# Reshaping a nanobody against MazF, mutation by mutation

How does a binder grip a surface where hydrophobic side chains lie among charges and exposed backbone? It must cover the greasy parts while compensating the polar groups it strips of water. That is the problem this site on the mRNA interferase MazF, from Fastidiosibacteraceae, poses for a nanobody. All structures and outcomes here come from computation, not experiment.

Target sequence: MIKYLKNSGVYLANLNPNKGSEIGKKRPVIVLTHQSFLDNDISPIFICPLSTQSYDKNQILHVKITERDYLQQDSFALPEQCRSISMTRLEPTLITSITDKERQEIFSKLDLLIGFKENITNF

Starting nanobody: QVQLVESVGGLVQPGDSLRLSCAASGPTSRKYLMAWFRQVPGKEREFVSHIAPDGRAVYADSVEGRFTISRDSAKRTVYLQMNTLAPEDTAAYYCAAVGLRASASDGDWDAYSWGQGTLVTVSS

The two are predicted to dock like this:
Amino acid sequence: MIKYLKNSGVYLANLNPNKGSEIGKKRPVIVLTHQSFLDNDISPIFICPLSTQSYDKNQILHVKITERDYLQQDSFALPEQCRSISMTRLEPTLITSITDKERQEIFSKLDLLIGFKENITNF
Amino acid sequence: QVQLVESVGGLVQPGDSLRLSCAASGPTSRKYLMAWFRQVPGKEREFVSHIAPDGRAVYADSVEGRFTISRDSAKRTVYLQMNTLAPEDTAAYYCAAVGLRASASDGDWDAYSWGQGTLVTVSS
């Protein structure tokens, strides 16, 4: 079950315990780890959590993920909350997959956050 | 949200078969992945099988080849056919519907609507 994780797949994760400004709770996460690592059961995996809220200081980073498949509520990907987690935190059921456009937008926000593309830092 | 009612389980002998059913009621505007889980007292609830609206089924290794999940969309019912039952299959079986939504504004997300469970006992 878990050995069939999909890049761009959305799964329910238990992000407890958390500390400070780290987002916790049970919530959907997007698996961003490249498929070749997932296929070889390499852990931890890199994820982007979803939240129903986007009205904080970080909203410019957030990417809307509309409801689809078993994701029954519009939400926002939070690139500033991306982290590596053990795959044992995931419930194994694939809820949905994000589109290539959504994935590219998340990566663009991550590039901005870490300063990878120097031209972006002149916003 | 969706309400789930399992059929009555039972006491059976090793090698016997048993069929569980789970009837869903409530909101019909959404498609749900339907699942069976089981729980032995003192252990965590474990995945048994799930079936997508399109009929694609997945099984835990421990039951693959012996159990079959199916659904009847017209009756909004999911079934678990359990063949070649063994004492290790003794558990409370729970029906579940999978659909992620937040329980409150950015509260915990609920993945499952659960039935009340039904006991299956395979005598030793």

Numbering is sequential along each chain, not by an antibody scheme. Every round mutates the reference, meaning the best nanobody so far. Residues belong to the nanobody unless attributed to MazF.

## Round 1: R30M, V98I, L100F, D108Y

Problem: In CDR1, R30 hydrogen-bonds to MazF Q72. In CDR3, V98 grazes the target, L100 rests against MazF L12, P28 and I95, and D108 hydrogen-bonds to the backbone of MazF K26. What do these more hydrophobic replacements do?

Solution: Predicted affinity is lower, so the start remains the reference. No reliable pose emerges to show which mutation is responsible.

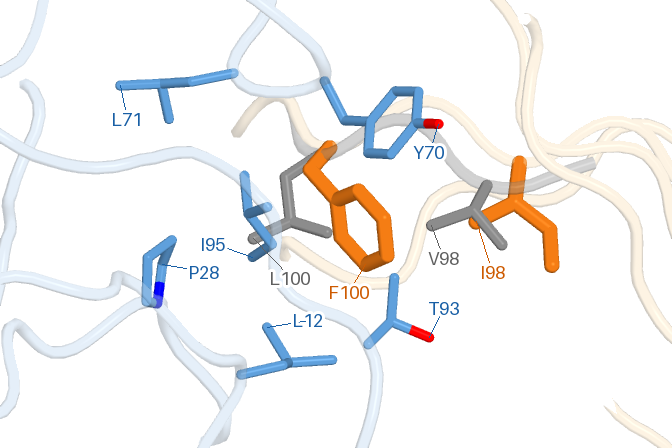
L100F and V98I near MazF L12, P28, Y70 and I95, with old side chains gray, new ones orange and target residues blue. Throughout, dashed lines are the polar contacts of just the one model drawn; the text follows the consensus of the predictions, so the two can differ.

## Round 2: K31R, G107P, W109Y

Problem: K31 in CDR1 and G107 in CDR3 only brush the target, while W109 spreads across MazF K26, R27, P28, T52 and their neighbors. How do arginine, proline and a smaller aromatic ring fare?

Solution: The trio is predicted to improve binding and is kept. Y109 contacts MazF P28 and L50 through T52, and hydrogen-bonds to MazF S75. The P107 backbone bonds to MazF T52, and D108 takes over D106's salt bridge with MazF R27. Proline may steady the rearranged loop, but no single mutation can be credited.

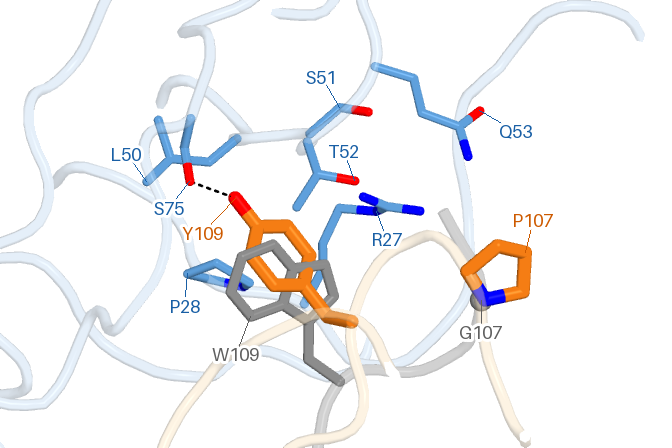
W109Y and G107P near MazF R27, P28, T52 and S75.

## Round 3: R30G, A52M, Y59M

Problem: R30 leans on MazF Q72. In CDR2, A52 skims MazF Y70 and Y59 has no lasting contact. What follows from a glycine and two methionines?

Solution: The variant underperforms in silico and is dropped. Its placement is uncertain, leaving the cause open.

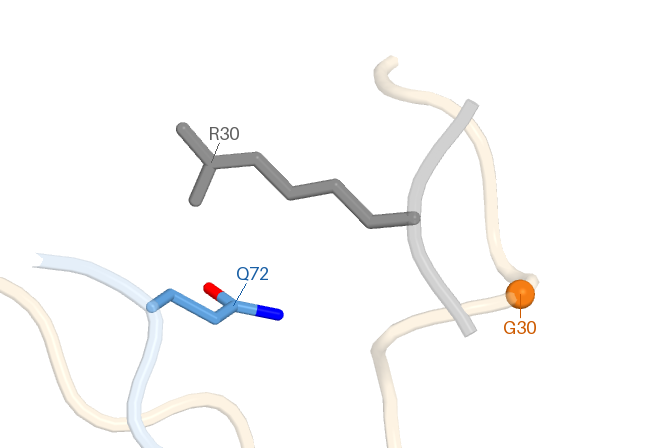
R30G beside MazF Q72.

## Round 4: P53N, A57T, L100V

Problem: In CDR2, P53 touches MazF Y70 and A57 has no steady partner. L100 covers MazF L12, P28, L71 and I95, and pairs its backbone with MazF Y70 and Q72. How does the complex respond?

Solution: These mutations are predicted to stabilize it, and they enter the reference. V100 releases MazF L12 but keeps the backbone pairing. The N53 backbone now hydrogen-bonds to MazF Y70, and Y109 to the backbone of MazF S51 and T52. These gains may outweigh the bonds that D108 loses.

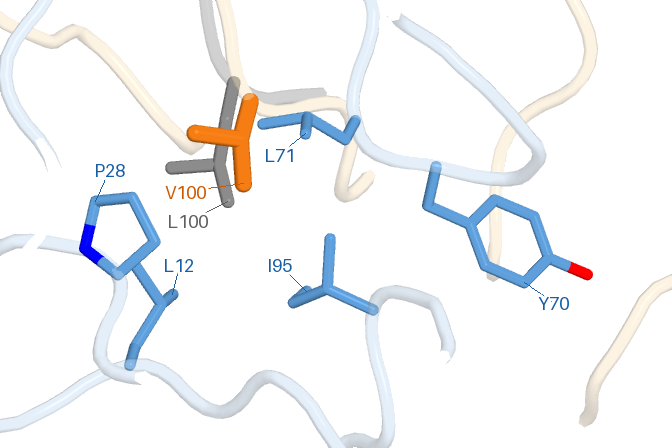
L100V among MazF L12, P28, L71 and I95.

## Round 5: Y32F, Y109L

Problem: Y32 in CDR1 hardly reaches the target, whereas Y109 packs closely and hydrogen-bonds to MazF S51, T52 and S75. What if both become nonpolar?

Solution: Predicted affinity is far lower, and both tyrosines stay. There is no dependable pose, though losing Y109's ring and hydrogen bonds is a plausible cause.

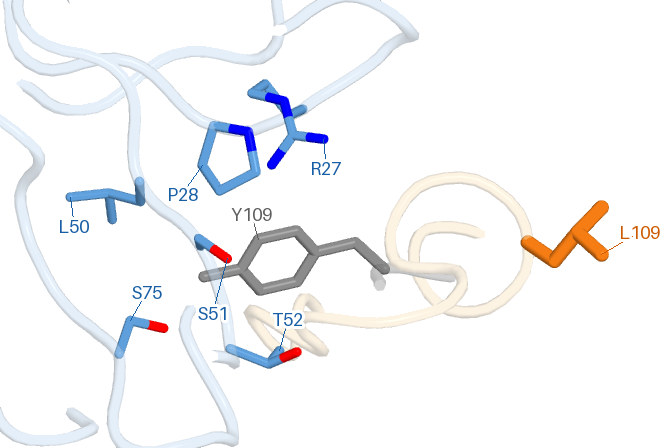
Y109L laid onto the reference pose, near MazF S51, T52 and S75.

## Round 6: Y109V, A111P

Problem: Y109 holds the same contacts, and nearby A111 lies against MazF L12. What do valine and proline do to this end of CDR3?

Solution: The variant is predicted to bind much more weakly and is discarded. With its pose unresolved, we can only suspect the lost tyrosine contacts or backbone strain from proline.

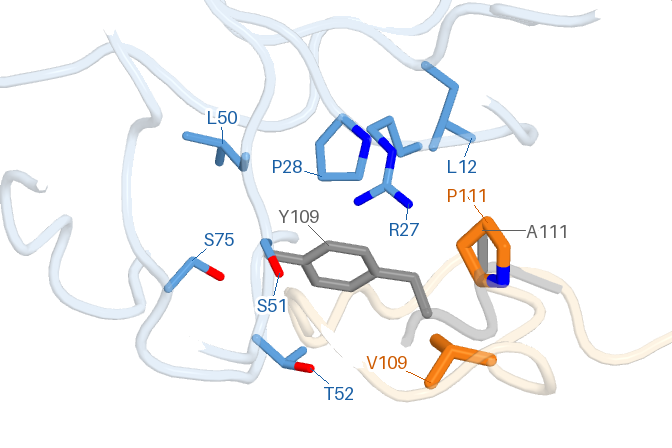
Y109V and A111P laid onto the reference pose, near MazF L12, P28 and S75.

## Round 7: R56V, A111V

Problem: R56 in CDR2 has no stable target contact, and A111 touches MazF L12. What happens with valine at both?

Solution: The pair outperforms the reference in silico and is adopted. The pose shifts: V56 meets MazF P92 and T93, A52 meets MazF Y70, and R30 and V111 lose their hold. A small hydrophobic residue may let CDR2 settle closer, although neither mutation is tested alone.

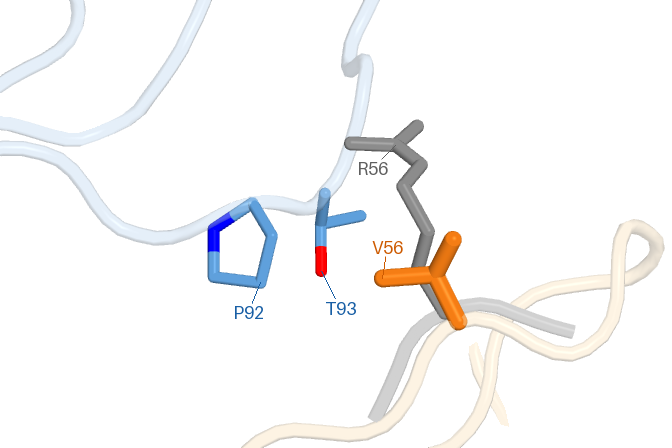
R56V by MazF P92 and T93, with the old binder laid onto the new pose.

## Round 8: G99D

Problem: G99 in CDR3 lightly touches MazF Y70 and Q72, right beside V100's backbone pairing. What does aspartate do here?

Solution: It is predicted to impair binding severely, so glycine remains. No trustworthy structure results, but a carboxylate would probably be costly to bury near the target's backbone carbonyls.

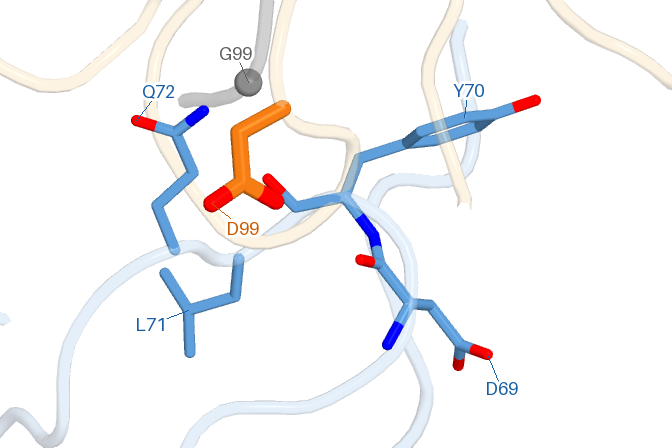
G99D laid onto the reference pose, beside MazF D69 through Q72.

## Round 9: R101S

Problem: R101 in CDR3 rests on MazF Q73. How does trading this long cation for a short hydroxyl side chain play out?

Solution: Predicted affinity is higher, and S101 is kept. Serine itself makes little contact, but the A104 backbone gains a hydrogen bond to MazF T52, while Y109 now touches MazF L12 and bonds to MazF E91. Removing bulk apparently lets the loop reseat.

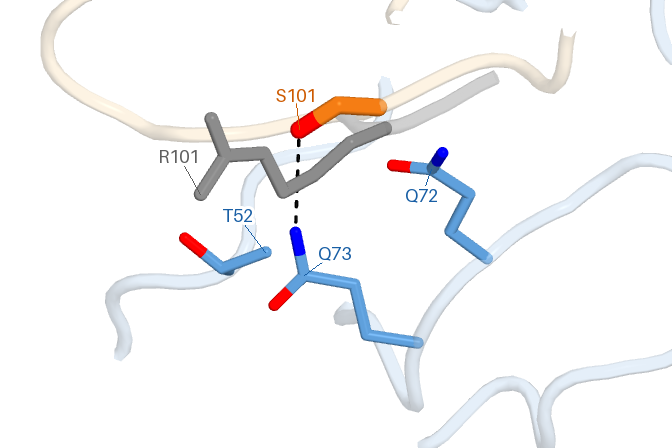
R101S near MazF T52, Q72 and Q73.

## Round 10: P107E

Problem: P107 lies along MazF K25, K26 and R27. How does glutamate compare against this basic stretch?

Solution: It is predicted to destabilize the complex, so proline stays. E107 finds no steady partner, and both A104 and H50 lose hydrogen bonds. Proline's shape seems to matter more here than complementary charge.

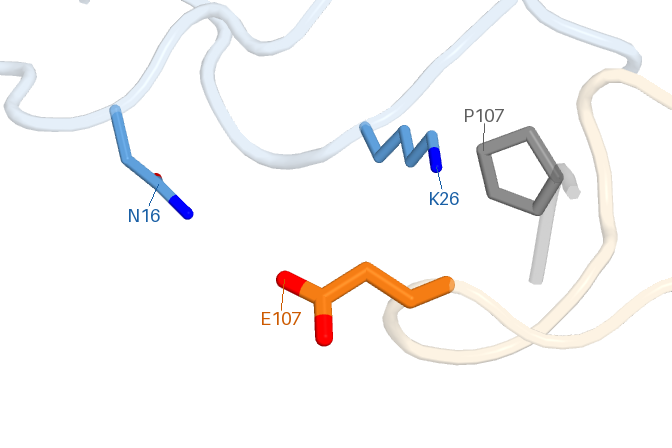
P107E near MazF N16 and K26, with the old binder laid onto the new pose.

## Round 11: V100P, A102E, S103T, P107A

Problem: V100 pairs backbones with MazF Y70 and Q72. A102 does so with MazF T52 while nestling against MazF P28, L50 and S51. S103 grazes the target, and P107 lines the basic stretch. What comes of changing all four?

Solution: The variant greatly underperforms in silico and is set aside, without a convincing pose. Proline at 100 cannot donate a backbone hydrogen bond, and glutamate may crowd position 102; either could contribute.

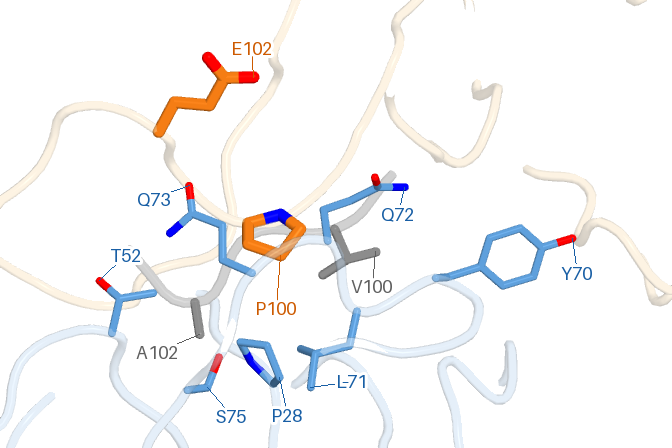
V100P and A102E near MazF P28, T52, Y70 and Q72.

## Round 12: R31W, D54L, Y112Q

Problem: R31 now forms a salt bridge with MazF D69 and touches MazF Y70. D54 in CDR2 skims MazF L94, and Y112 in CDR3 contacts MazF Q72. How do these replacements fare?

Solution: Binding is predicted to be far weaker, and the reference stands. L54 reaches MazF T93 and Q112 retains its position's contact, but W31 only brushes MazF Y70. The new packing probably cannot repay the lost salt bridge and the loosened hold around that tyrosine.

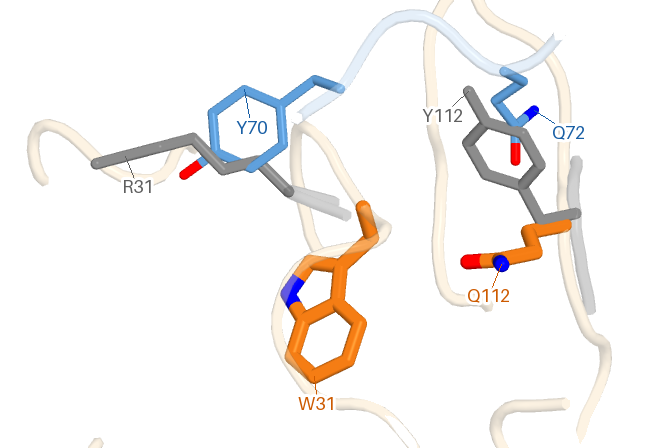
R31W and Y112Q near MazF Y70 and Q72, with the old binder laid onto the new pose.

## Round 13: R31Y, N53G, G99N, P107N

Problem: R31 pairs with MazF D69, the N53 backbone bonds to MazF Y70, G99 makes little contact, and P107 lines MazF K25 through R27. What does this uncharged set do?

Solution: It is predicted to destabilize the complex greatly and is rejected. N99 gains a hydrogen bond to MazF Q72, and G53 keeps the backbone bond. However, Y31 packs without a salt bridge and N107 disengages, losses that likely dominate.

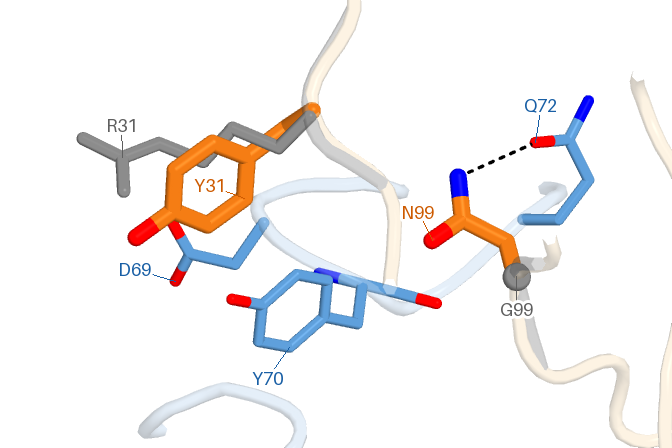
R31Y and G99N beside MazF D69, Y70 and Q72.

## Round 14: L33I, A52I, N53R, G99A

Problem: L33 in CDR1, A52, N53 and, more loosely, G99 surround MazF Y70; L33 also touches MazF T93. What do altered branching and added bulk do?

Solution: Predicted affinity is much lower, so none is retained. Contacts with MazF Y70 persist and A99 reaches MazF Q72, but I33 loses MazF T93 and V56 loses MazF P92. Crowding is possible, though the contacts do not clearly explain so large a drop.

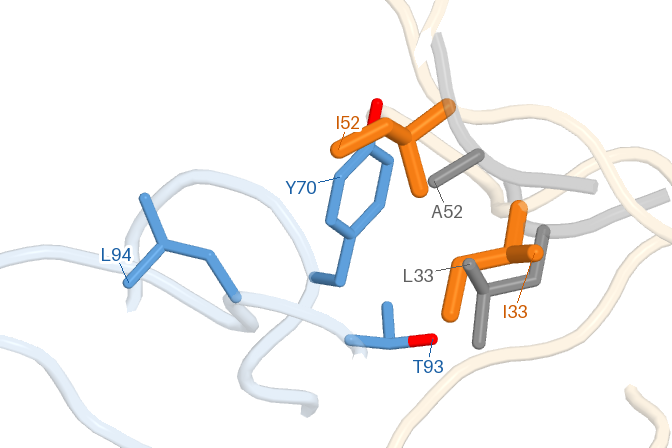
A52I and L33I near MazF Y70, T93 and L94.

## Round 15: V98I, G99M, A104S, D108G

Problem: V98 has no steady contact and G99 only faint ones. The A104 backbone bonds to MazF R27 and T52, and D108 forms a salt bridge with MazF K26. What is the net effect of these CDR3 mutations?

Solution: The variant is predicted to bind more tightly and becomes the reference. M99 lies against MazF Y70 and Q72, S104 keeps the bond to MazF T52, and G108 gives up the salt bridge. Flexible, uncharged methionine may fit where aspartate does not, but its contribution is not isolated.

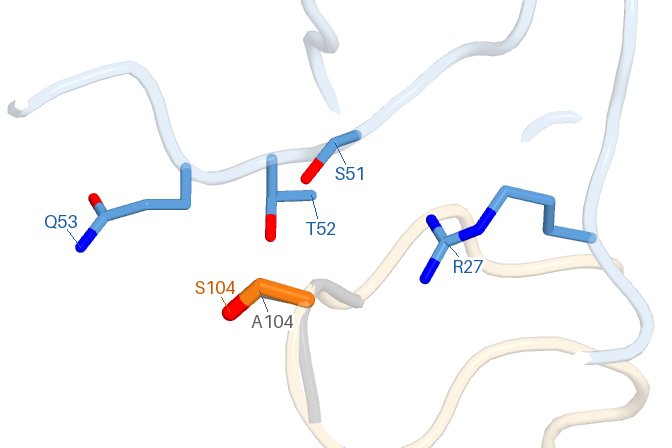
A104S near MazF R27, T52 and Q53.

## Round 16: R31Y, S104H, P107D

Problem: R31 pairs with MazF D69, S104 engages MazF T52 and Q53, and P107 lines the basic stretch. How do two rings and an acid compare?

Solution: They are predicted to impair binding sharply, leaving the reference unchanged. Y31 still packs but lacks the salt bridge, H104 loses contact, and D107 scarcely reaches MazF K26. Loosening both CDR1 and CDR3 is the likely cause.

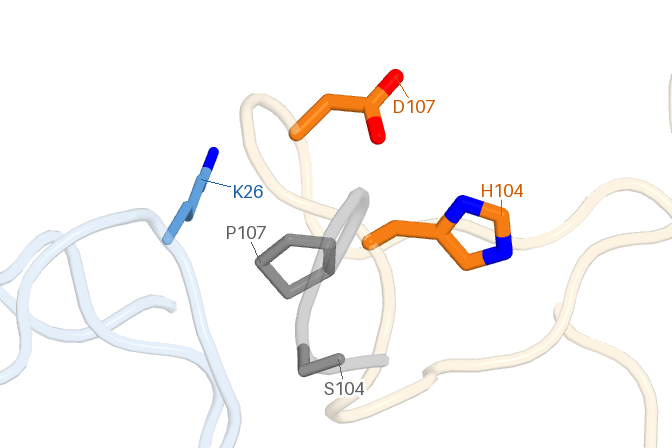
S104H and P107D near MazF K26, with the old binder laid onto the new pose.

## The resulting design

The best design comes from round 15 and far outperforms the start in silico. It carries K31R, P53N, R56V, A57T, V98I, G99M, L100V, R101S, A104S, G107P, D108G, W109Y and A111V.

Final sequence: QVQLVESVGGLVQPGDSLRLSCAASGPTSRRYLMAWFRQVPGKEREFVSHIANDGVTVYADSVEGRFTISRDSAKRTVYLQMNTLAPEDTAAYYCAAIMVSASSSDPGYDVYSWGQGTLVTVSS

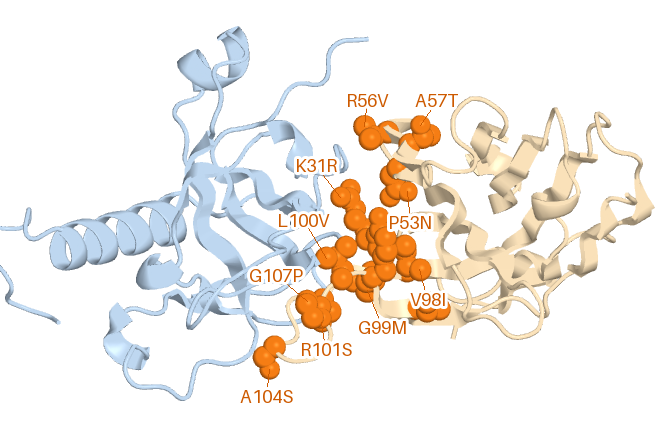
The final complex, with MazF pale blue, the nanobody pale orange and side chains that differ from the start as orange spheres.

## What MazF wants from a binder

The predictions favor a CDR3 that pairs backbones with the target and keeps compact side chains against its hydrophobic patch: V100 bonding to MazF Y70 and Q72, A102 to MazF T52, and both covering MazF P28. Single mutations support serine over arginine at 101 and proline over glutamate at 107.

Combined mutations suggest arginine at 31 for MazF D69, valine at 56 for MazF P92, and tyrosine at 109 to both pack and hydrogen-bond. L33, A52 and M99 give MazF Y70 a nonpolar surround.

The models disfavor aspartate at 99 and, less certainly, aromatics at 31, aliphatic residues at 109, bulk at 52, and proline at 100 combined with glutamate at 102.